Client: The target is bacterial dihydrofolate reductase: MIASIVAYDRNRTIGNHGDIPWQGKMRADARYFRDMTLGHPVIMGRGTYEAMGRLLPGRPNIIVTHHNLSVDGGIIVKSLQDAYREANKFDDTVFVIGGGQIYEAAMETIDTIYATEMDAHTEGDAHFPAIDLTKWREISREHHDADEQNIYNYDFVEYTRIYKNTE

The starting design is a 74-residue minibinder: DVDYYYEDRWEAAQQKKDYAKVLDVHEAAIKSGLLSRSYKKRLAKILRTFIALGPEPYKGRAREILAMVEKALQ

This is the structural model for those sequences.
């Protein structure tokens, strides 16, 4: 399985100048992300790596960039196809974790989207691609209200690709 | 709960690059006998990643801990 995992607001905002608008304010999303990805390869663009400022522990980290980059303990590749090839050396389940350009490129290759849909409007310049419901089916939605550790209401949502019948 | 107790602790150690403590926590976790089967499977993948990509001086101990995890999964 190749999946994108993402958190976005009502306008599919995922970032603002390299920052996550709800950073440190949505603990349930941070824990969901860790629970889903821990032990599996993660694929990201250079911008996402630089914004995180570190490798994610317990996961092979694969960074897609054309820049000359050397990261001790990280895997650097020049294309999403090469990222999938490196990731599959470790596990069959692979997560694309951003940013916007990598999410966009991955829309043609992923099987599944794990989305945290936040009931918020935030300022941002990076977005997750529109999810075309003629090509993607929502298979589950788990609603959660805001609380002391989560400033917004949110849903954990799973989308799967609709494959055309061969008639 | 027990899975999160250990996860939080080894991740904090790894953020500080205290790899000896990372492995101390992994070893304590498997030796506790309290980990879920799903977490043991995840821990095996975490240790394989560490052996492949982590700092060389710690790989020998990581392999020893992995062997404990694999035995517990049999």
């Amino acid at each position: 399985m190749i999946a994108s995992i993402v958190a976005y607001d009502r306008n599919r905002t995922i970032g603002n100048h390299g920052d996550i608008p709800w950073q440190g304010k949505m603990r349930a999303d941070a824990r969901y992300f860790r629970d889903m990805t821990l032990g599996h390869p993660v694929i990201m663009g250079r911008g996402t790596y630089e914004a995180m400022g570190r490798l994610l522990p317990g996961r092979p980290n694969i960074i897609v960039t054309h820049h000359n980059l050397s990261v001790d303990g990280g895997i650097i590749v020049k294309s999403l196809q090469d990222a999938y090839r490196e990731a599959n050396k470790f596990d069959d389940t692979v997560f694309v974790i951003g940013g916007g350009q990598i999410y966009e490129a991955a829309m043609e290759t992923i099987d599944t989207i794990y989305a945290t849909e936040m009931d918020a409007h935030t300022e941002g310049d990076a977005h997750f691609p529109a999810i075309d419901l003629t090509k993607w089916r929502e298979i589950s939605r788990e609603h959660h209200d805001a609380d002391e550790q989560n400033i917004y209401n949110y849903d954990f949502v799973e989308y799967t690709r609709i494959y055309k019948n061969t008639e | 709960d027990v899975d999160y107790y250990y996860e939080d602790r080894w991740e904090a150690a790894q953020q500080k690059k205290d790899y000896a403590k990372v492995l101390d926590v992994h070893e304590a976790a498997i030796k506790s006998g309290l980990l879920s089967r799903s977490y043991k499977k995840r821990l095996a993948k975490i240790l394989r990643t560490f052996i492949a990509l982590g700092p060389e001086p710690y790989k020998g101990r990581a392999r020893e801990i992995l062997a404990m995890v694999e035995k517990a999964l049999q």

Where do they meet?

Consultant: The binder's helix 1 lies across the target's charged helical residues Arg31, Arg34 and Asp35, and its loop residues Leu38, Arg54, Pro57 and Gly58. Helix 3 shares Leu38 and Gly58, then reaches target Asp91 and a nonpolar patch of Pro60, Ile75 and Phe90. Every binding verdict here is a prediction from a modeled interface, so neither structures nor outcomes are measured.

Client: Does E7D+W10L compromise binding relative to the start?

Consultant: Yes, it is predicted to. In helix 1, Glu7 forms a salt bridge with target Arg34 and touches Leu38, while Trp10 covers target Leu38, Pro57 and Gly58. The shorter Asp7 only grazes Arg34, and Leu10 finds no lasting contact. Both seem to lack reach, though this mutant cannot apportion the blame. The start remains the working design.

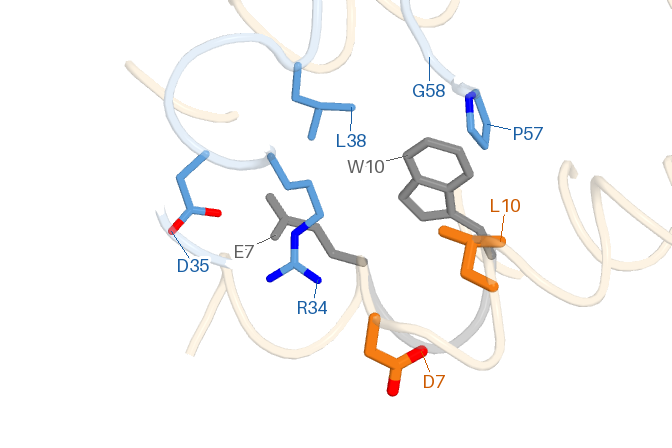
E7D+W10L is shown with old side chains in gray, new ones in orange, and target Arg34, Asp35, Leu38, Pro57 and Gly58 in blue. Throughout, dashed lines are the polar contacts of just the one model drawn; the discussion ignores those that don't recur across predictions.

Client: How does Q15E stack up against the working design?

Consultant: Roughly level in predicted binding. Gln15, in helix 1, rests against target Arg54, and Glu15 turns that contact into a salt bridge. The attraction may only repay the cost of taking water away from two charges. Gln15 stays.

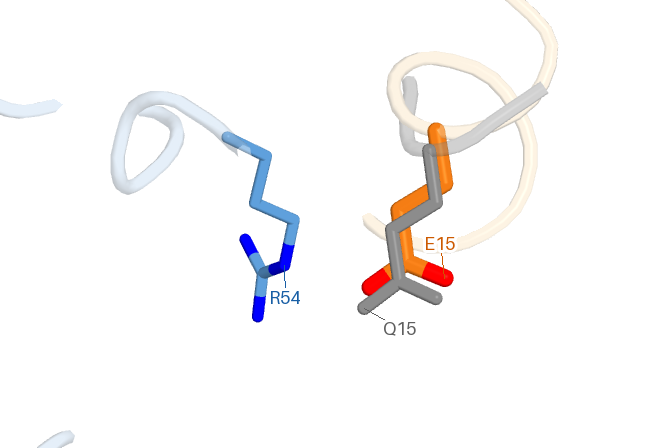
Q15E is shown beside target Arg54.

Client: Does I46L reduce affinity for the target?

Consultant: Yes, predicted affinity falls sharply. Ile46, in helix 3, sits against target Leu38 and Gly58. The Leu46 mutant cannot be placed reliably on the target, so there are no new contacts to interpret. Leucine is the same size but branches farther from the backbone, which suggests that shape matters here. Ile46 is kept.

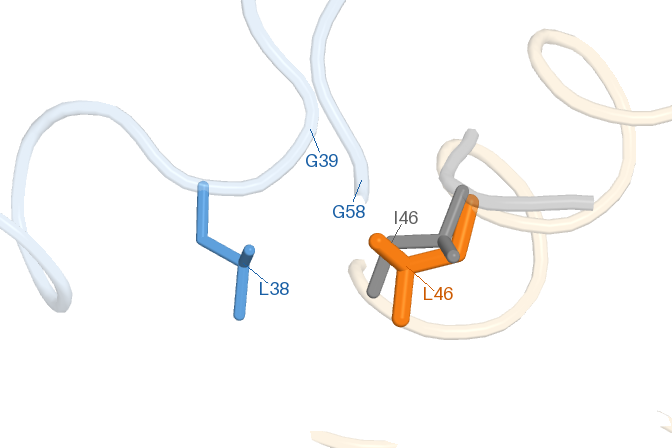
I46L is shown with target Leu38, Gly39 and Gly58.

Client: What should Y4D do to target engagement?

Consultant: Engagement is expected to be much weaker. Tyr4, in helix 1, lies against target Arg31 and Asp35 and hydrogen-bonds to the latter. Asp4 gains a salt bridge to Arg31 but abandons Asp35, whose charge it shares. Binder Glu7, Glu11 and Gln15 also lose their packing, as though the helix loosens along its length. The substitution is dropped.

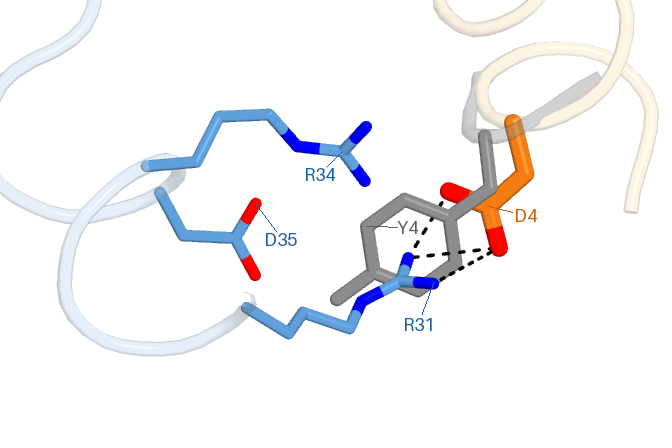
Y4D is shown with target Arg31, Arg34 and Asp35.

Client: Is binding lower or higher after I46V?

Consultant: Neither; it is computed to be essentially the same. Val46 keeps isoleucine's contacts with target Leu38 and Gly58, although binder Ala52 loses touch with target Phe90. Valine and isoleucine both branch at the beta carbon, which may be why valine is tolerated where leucine is not. The working design is unchanged.

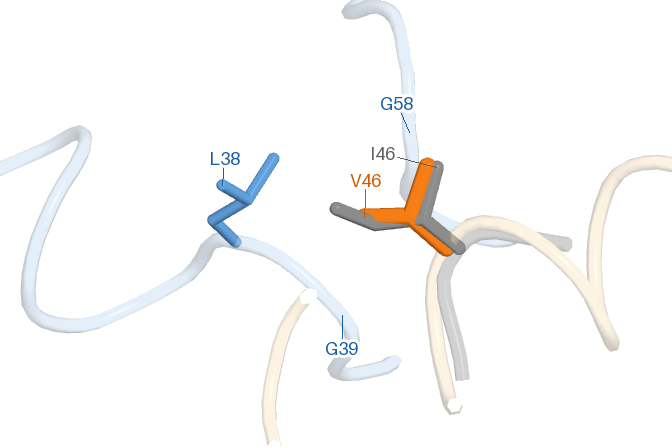
I46V is shown near target Leu38, Gly39 and Gly58.

Client: For binding, is Q15Y an upgrade or a downgrade?

Consultant: A predicted upgrade. Tyr15 keeps glutamine's contact with target Arg54 and extends to Pro57, while binder Glu11 gains a salt bridge to target Arg59. An aromatic ring offers a broad face to both arginine and proline. Since glutamate here makes little difference, added surface seems more useful than added charge. Q15Y joins the working design.

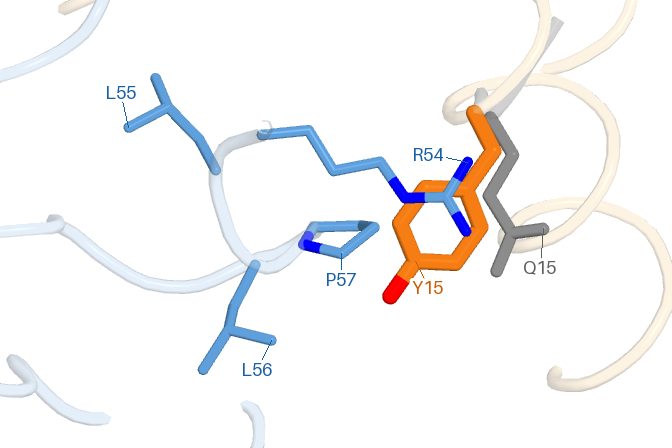
Q15Y is shown alongside target Arg54, Leu55, Leu56 and Pro57.

Client: Does K45G compromise binding relative to that design?

Consultant: Yes, modeled binding is weaker. Lys45, in helix 3, lies against target Gly39 and Asp91 and pairs with the aspartate's charge. Glycine, having no side chain, merely brushes Gly39. Binder Thr49 picks up target Gly58, but binder Glu11 loses its bridge to target Arg59. The lost charge pairs probably contribute, and glycine may also destabilize the helix. Lys45 stays.

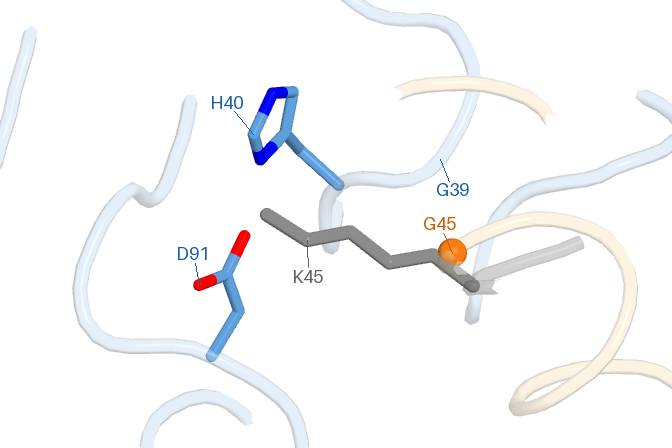
K45G is shown with target Gly39, His40 and Asp91.

Client: How does K45I compare with the working design?

Consultant: Far behind it in predicted binding. Ile45 contacts target Leu38 instead of Gly39 and Asp91, and the binder shifts position. Its Thr49 gains target Gly58, but its Tyr4 lets go of target Asp35, and its Arg42 comes close to the target's similarly charged Arg34. That rearrangement may explain why isoleucine costs more than glycine. It is not kept.

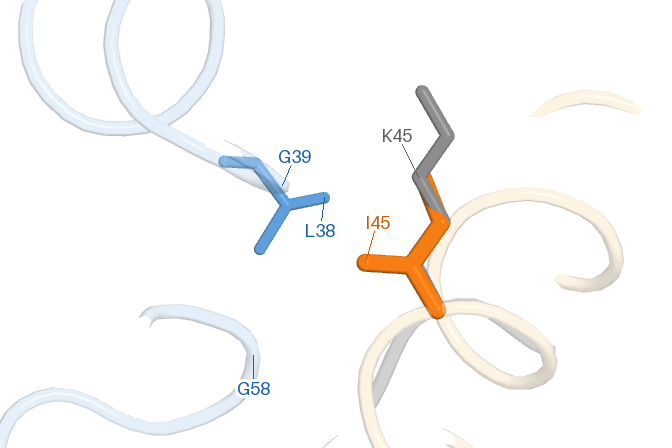
K45I is shown with the old binder laid onto the new pose, near target Leu38, Gly39 and Gly58.

Client: Does E11W lower affinity?

Consultant: Yes, computed affinity drops steeply. Glu11, in helix 1, forms salt bridges with target Arg34 and Arg59 and touches Pro57. Trp11 contacts the same residues but cannot pair with their charges. Binder Tyr4 also loses packing against target Asp35, as does binder Trp10 against target Gly58. Beyond the lost charge, the bulky ring may be disturbing its neighbors. Glu11 remains.

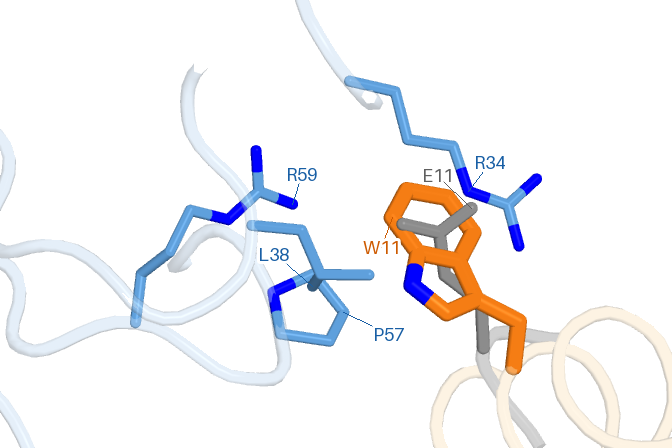
E11W is shown among target Arg34, Leu38, Pro57 and Arg59.

Client: What consequence do you expect from L53Y?

Consultant: Much weaker engagement is predicted. Leu53, in helix 3, nestles against target Pro60, Ile75 and Phe90. With tyrosine, no dependable bound arrangement emerges, so any explanation is tentative. A longer, rigid side chain with a polar tip may simply not fit this nonpolar patch. Leu53 stays.

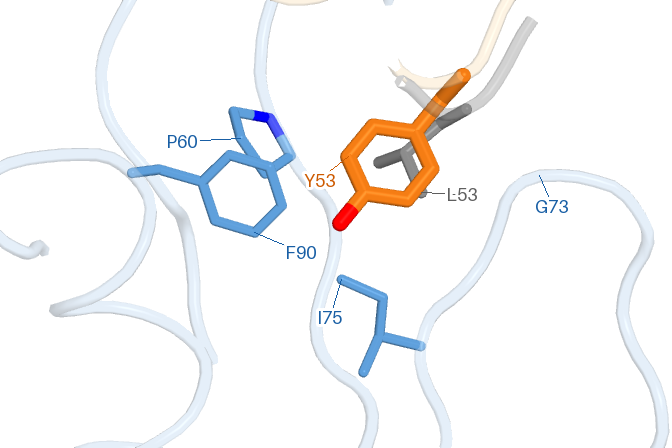
L53Y is shown with target Pro60, Gly73, Ile75 and Phe90.

Client: Is binding lower or higher after W10L alone?

Consultant: Far lower, by prediction. Trp10's contacts with target Leu38, Pro57 and Gly58 disappear, and Leu10 makes no stable replacement. Binder Tyr4 and Glu7 lose some packing too, and binder Asp8 loses its salt bridge to target Arg34. W10L is therefore costly without E7D, which suggests that position 10 helps seat all of helix 1. It is set aside.

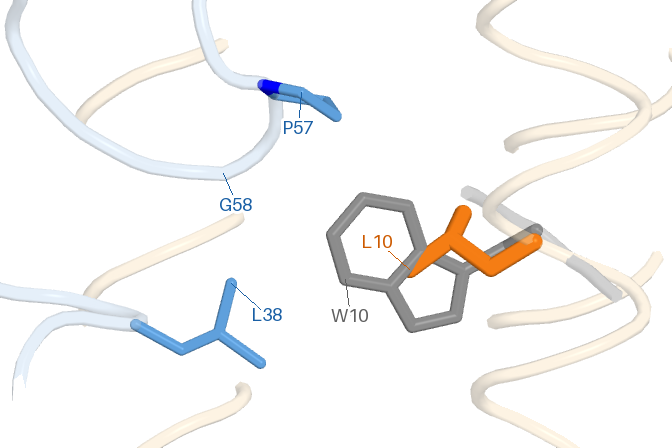
W10L is shown facing target Leu38, Pro57 and Gly58.

Client: With Tyr15 now in the binder, is Y4D an upgrade or a downgrade?

Consultant: A large predicted downgrade again. Asp4 trades tyrosine's packing and its hydrogen bond to target Asp35 for a salt bridge with Arg31. This time binder Glu11 loses target Pro57 and Arg59. The gain at the far end of the helix apparently cannot compensate, so Tyr4 stays.

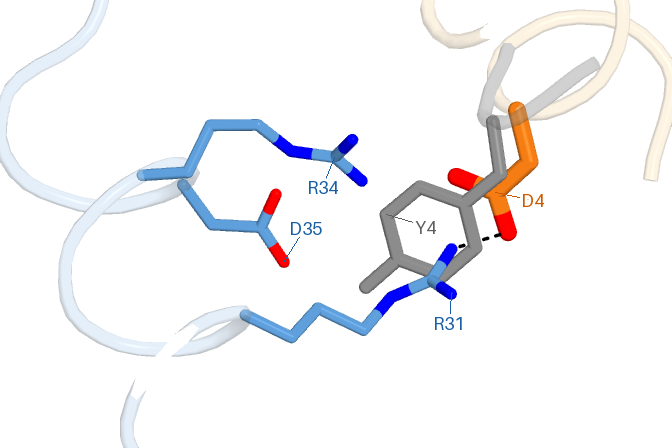
Y4D is shown beside target Arg31, Arg34 and Asp35.

Client: Does Y4R compromise binding?

Consultant: No, it is predicted to match the working design. Arg4 replaces tyrosine's hydrogen bond to target Asp35 with a salt bridge, but brings positive charge near target Arg31 and Arg34, and those effects may cancel. Taken together, tyrosine, aspartate and arginine suggest that Asp35 is this position's important partner. With no gain, Y4R is not carried forward.

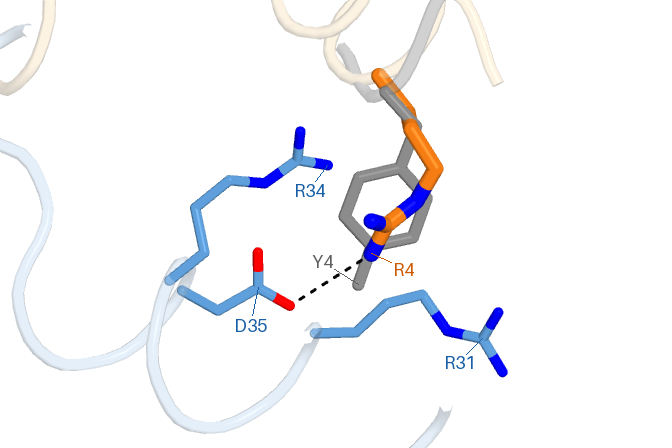
Y4R is shown with target Arg31, Arg34 and Asp35.

Client: How does D8F+E11D stack up?

Consultant: Far behind in modeled binding. In helix 1, Asp8 pairs with target Arg34, whereas Phe8 has no consistent partner. Asp11 keeps glutamate's charge but loses the bridges to target Arg34 and Arg59, only skimming Arg54 and Pro57. Binder Tyr15 also slips off Pro57. Charge seems of little use without reach, but either substitution could dominate the loss. Neither is kept.

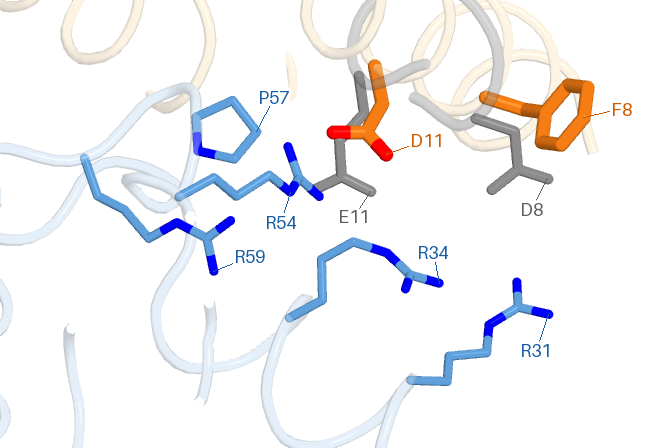
D8F+E11D is shown with target Arg31, Arg34, Arg54, Pro57 and Arg59.

Client: Does W10F reduce affinity?

Consultant: No, predicted affinity increases. Phe10 covers target Leu38, Pro57 and Gly58, just as Trp10 does. Given leucine's result, a flat aromatic face seems to suit this surface, where glycine leaves the backbone accessible. The contacts do not explain why the smaller ring does better. W10F joins Q15Y in the working design.

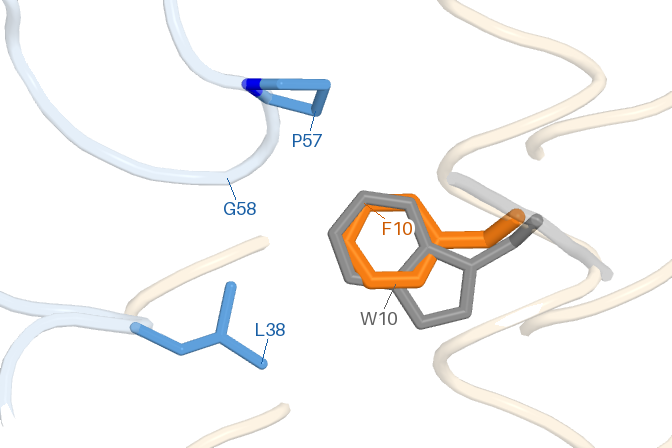
W10F is shown against target Leu38, Pro57 and Gly58.

Client: What would Q14V mean for engagement?

Consultant: Essentially no change is expected. Gln14, in helix 1, touches target Pro57, and Val14 does the same. Glutamine's amide therefore seems dispensable, with modest contact against the proline ring being enough. The working design keeps Gln14.

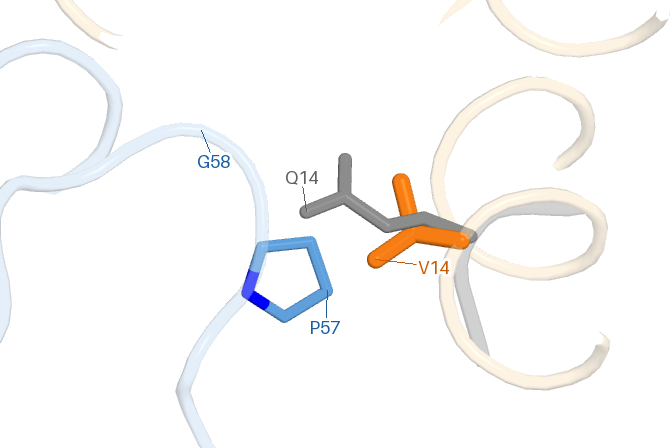
Q14V is shown near target Pro57 and Gly58.

Client: Is binding lower or higher after E11I+R42K?

Consultant: Higher, as computed. Ile11 gives up the salt bridges to target Arg34 and Arg59 but still lies against Arg34 and Pro57. In helix 3, Lys42 preserves arginine's hydrogen bond to the backbone of target Asp35 and its contact with Leu38. Binder Glu7 gains packing against Arg34.

So position 11 need not be acidic, at least alongside Lys42. Isoleucine may fit where tryptophan is too bulky and aspartate too short and polar, but neither substitution can be credited alone. Both enter the working design.

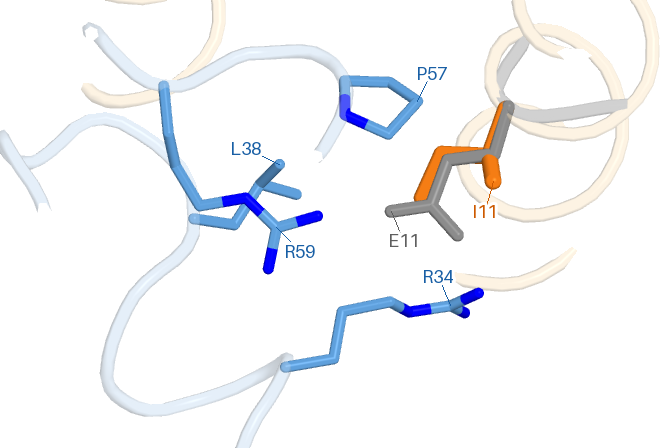
E11I is shown with target Arg34, Leu38, Pro57 and Arg59.

Client: Is E7Y an upgrade or a downgrade for binding?

Consultant: A large downgrade is predicted. Tyr7 keeps glutamate's packing against target Arg34 and Leu38 and removes a negative charge near Asp35, but forfeits the salt bridge to Arg34. Binder Asp8 also loses its bridges to target Arg31 and Arg34, and binder Phe10 loses Leu38. Glu7 may help hold this network together, and it stays.

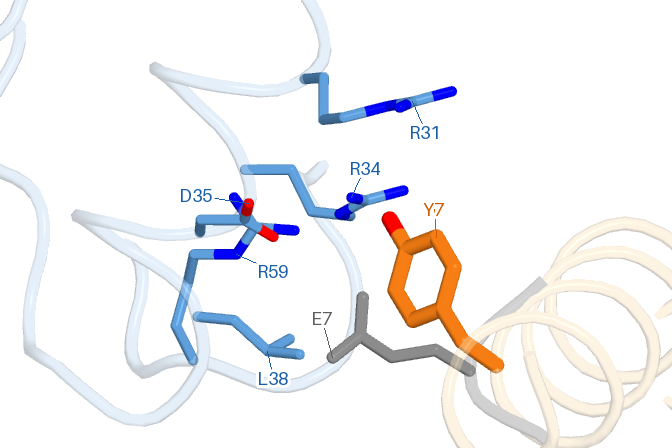
E7Y is shown among target Arg31, Arg34, Asp35, Leu38 and Arg59.

Client: Which design ranks highest overall?

Consultant: The one carrying W10F+E11I+Q15Y+R42K. Its predicted binding is far better than the start's, and its interface is modeled with confidence. Its sequence is: DVDYYYEDRFIAAQYKKDYAKVLDVHEAAIKSGLLSRSYKKKLAKILRTFIALGPEPYKGRAREILAMVEKALQ

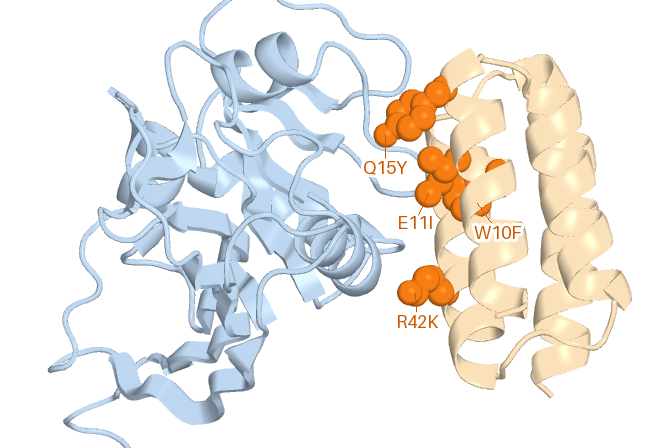
The whole final complex is shown with the target in pale blue, the binder in pale orange, and the W10F+E11I+Q15Y+R42K side chains as orange spheres.

Client: What does this target want from a binder?

Consultant: The predictions favor well-fitted packing around target Leu38, Pro57 and Gly58. On the binder, that means an aromatic ring at 10, preferably phenylalanine, tyrosine at 15, and beta-branched isoleucine or valine at 46. Isoleucine at 11 is favored together with lysine at 42, while 14 accepts glutamine or valine. Leucine at 53 suits the target's Pro60, Ile75 and Phe90 patch.

Around that packing, they favor polar partners that reach: binder Glu7 and Asp8 for target Arg34, binder Lys45 for target Asp91, and tyrosine or arginine at 4 for target Asp35.

They disfavor aspartate at 4, leucine at 10 or 46, glycine or isoleucine at 45, tryptophan at 11, and tyrosine at 7 or 53. Shortening the acids at 7 and 11 also looks risky, though that evidence comes only from double mutants. An extra salt bridge or a larger side chain is not enough in itself: the favored substitutions fit their own spot while leaving neighboring contacts intact.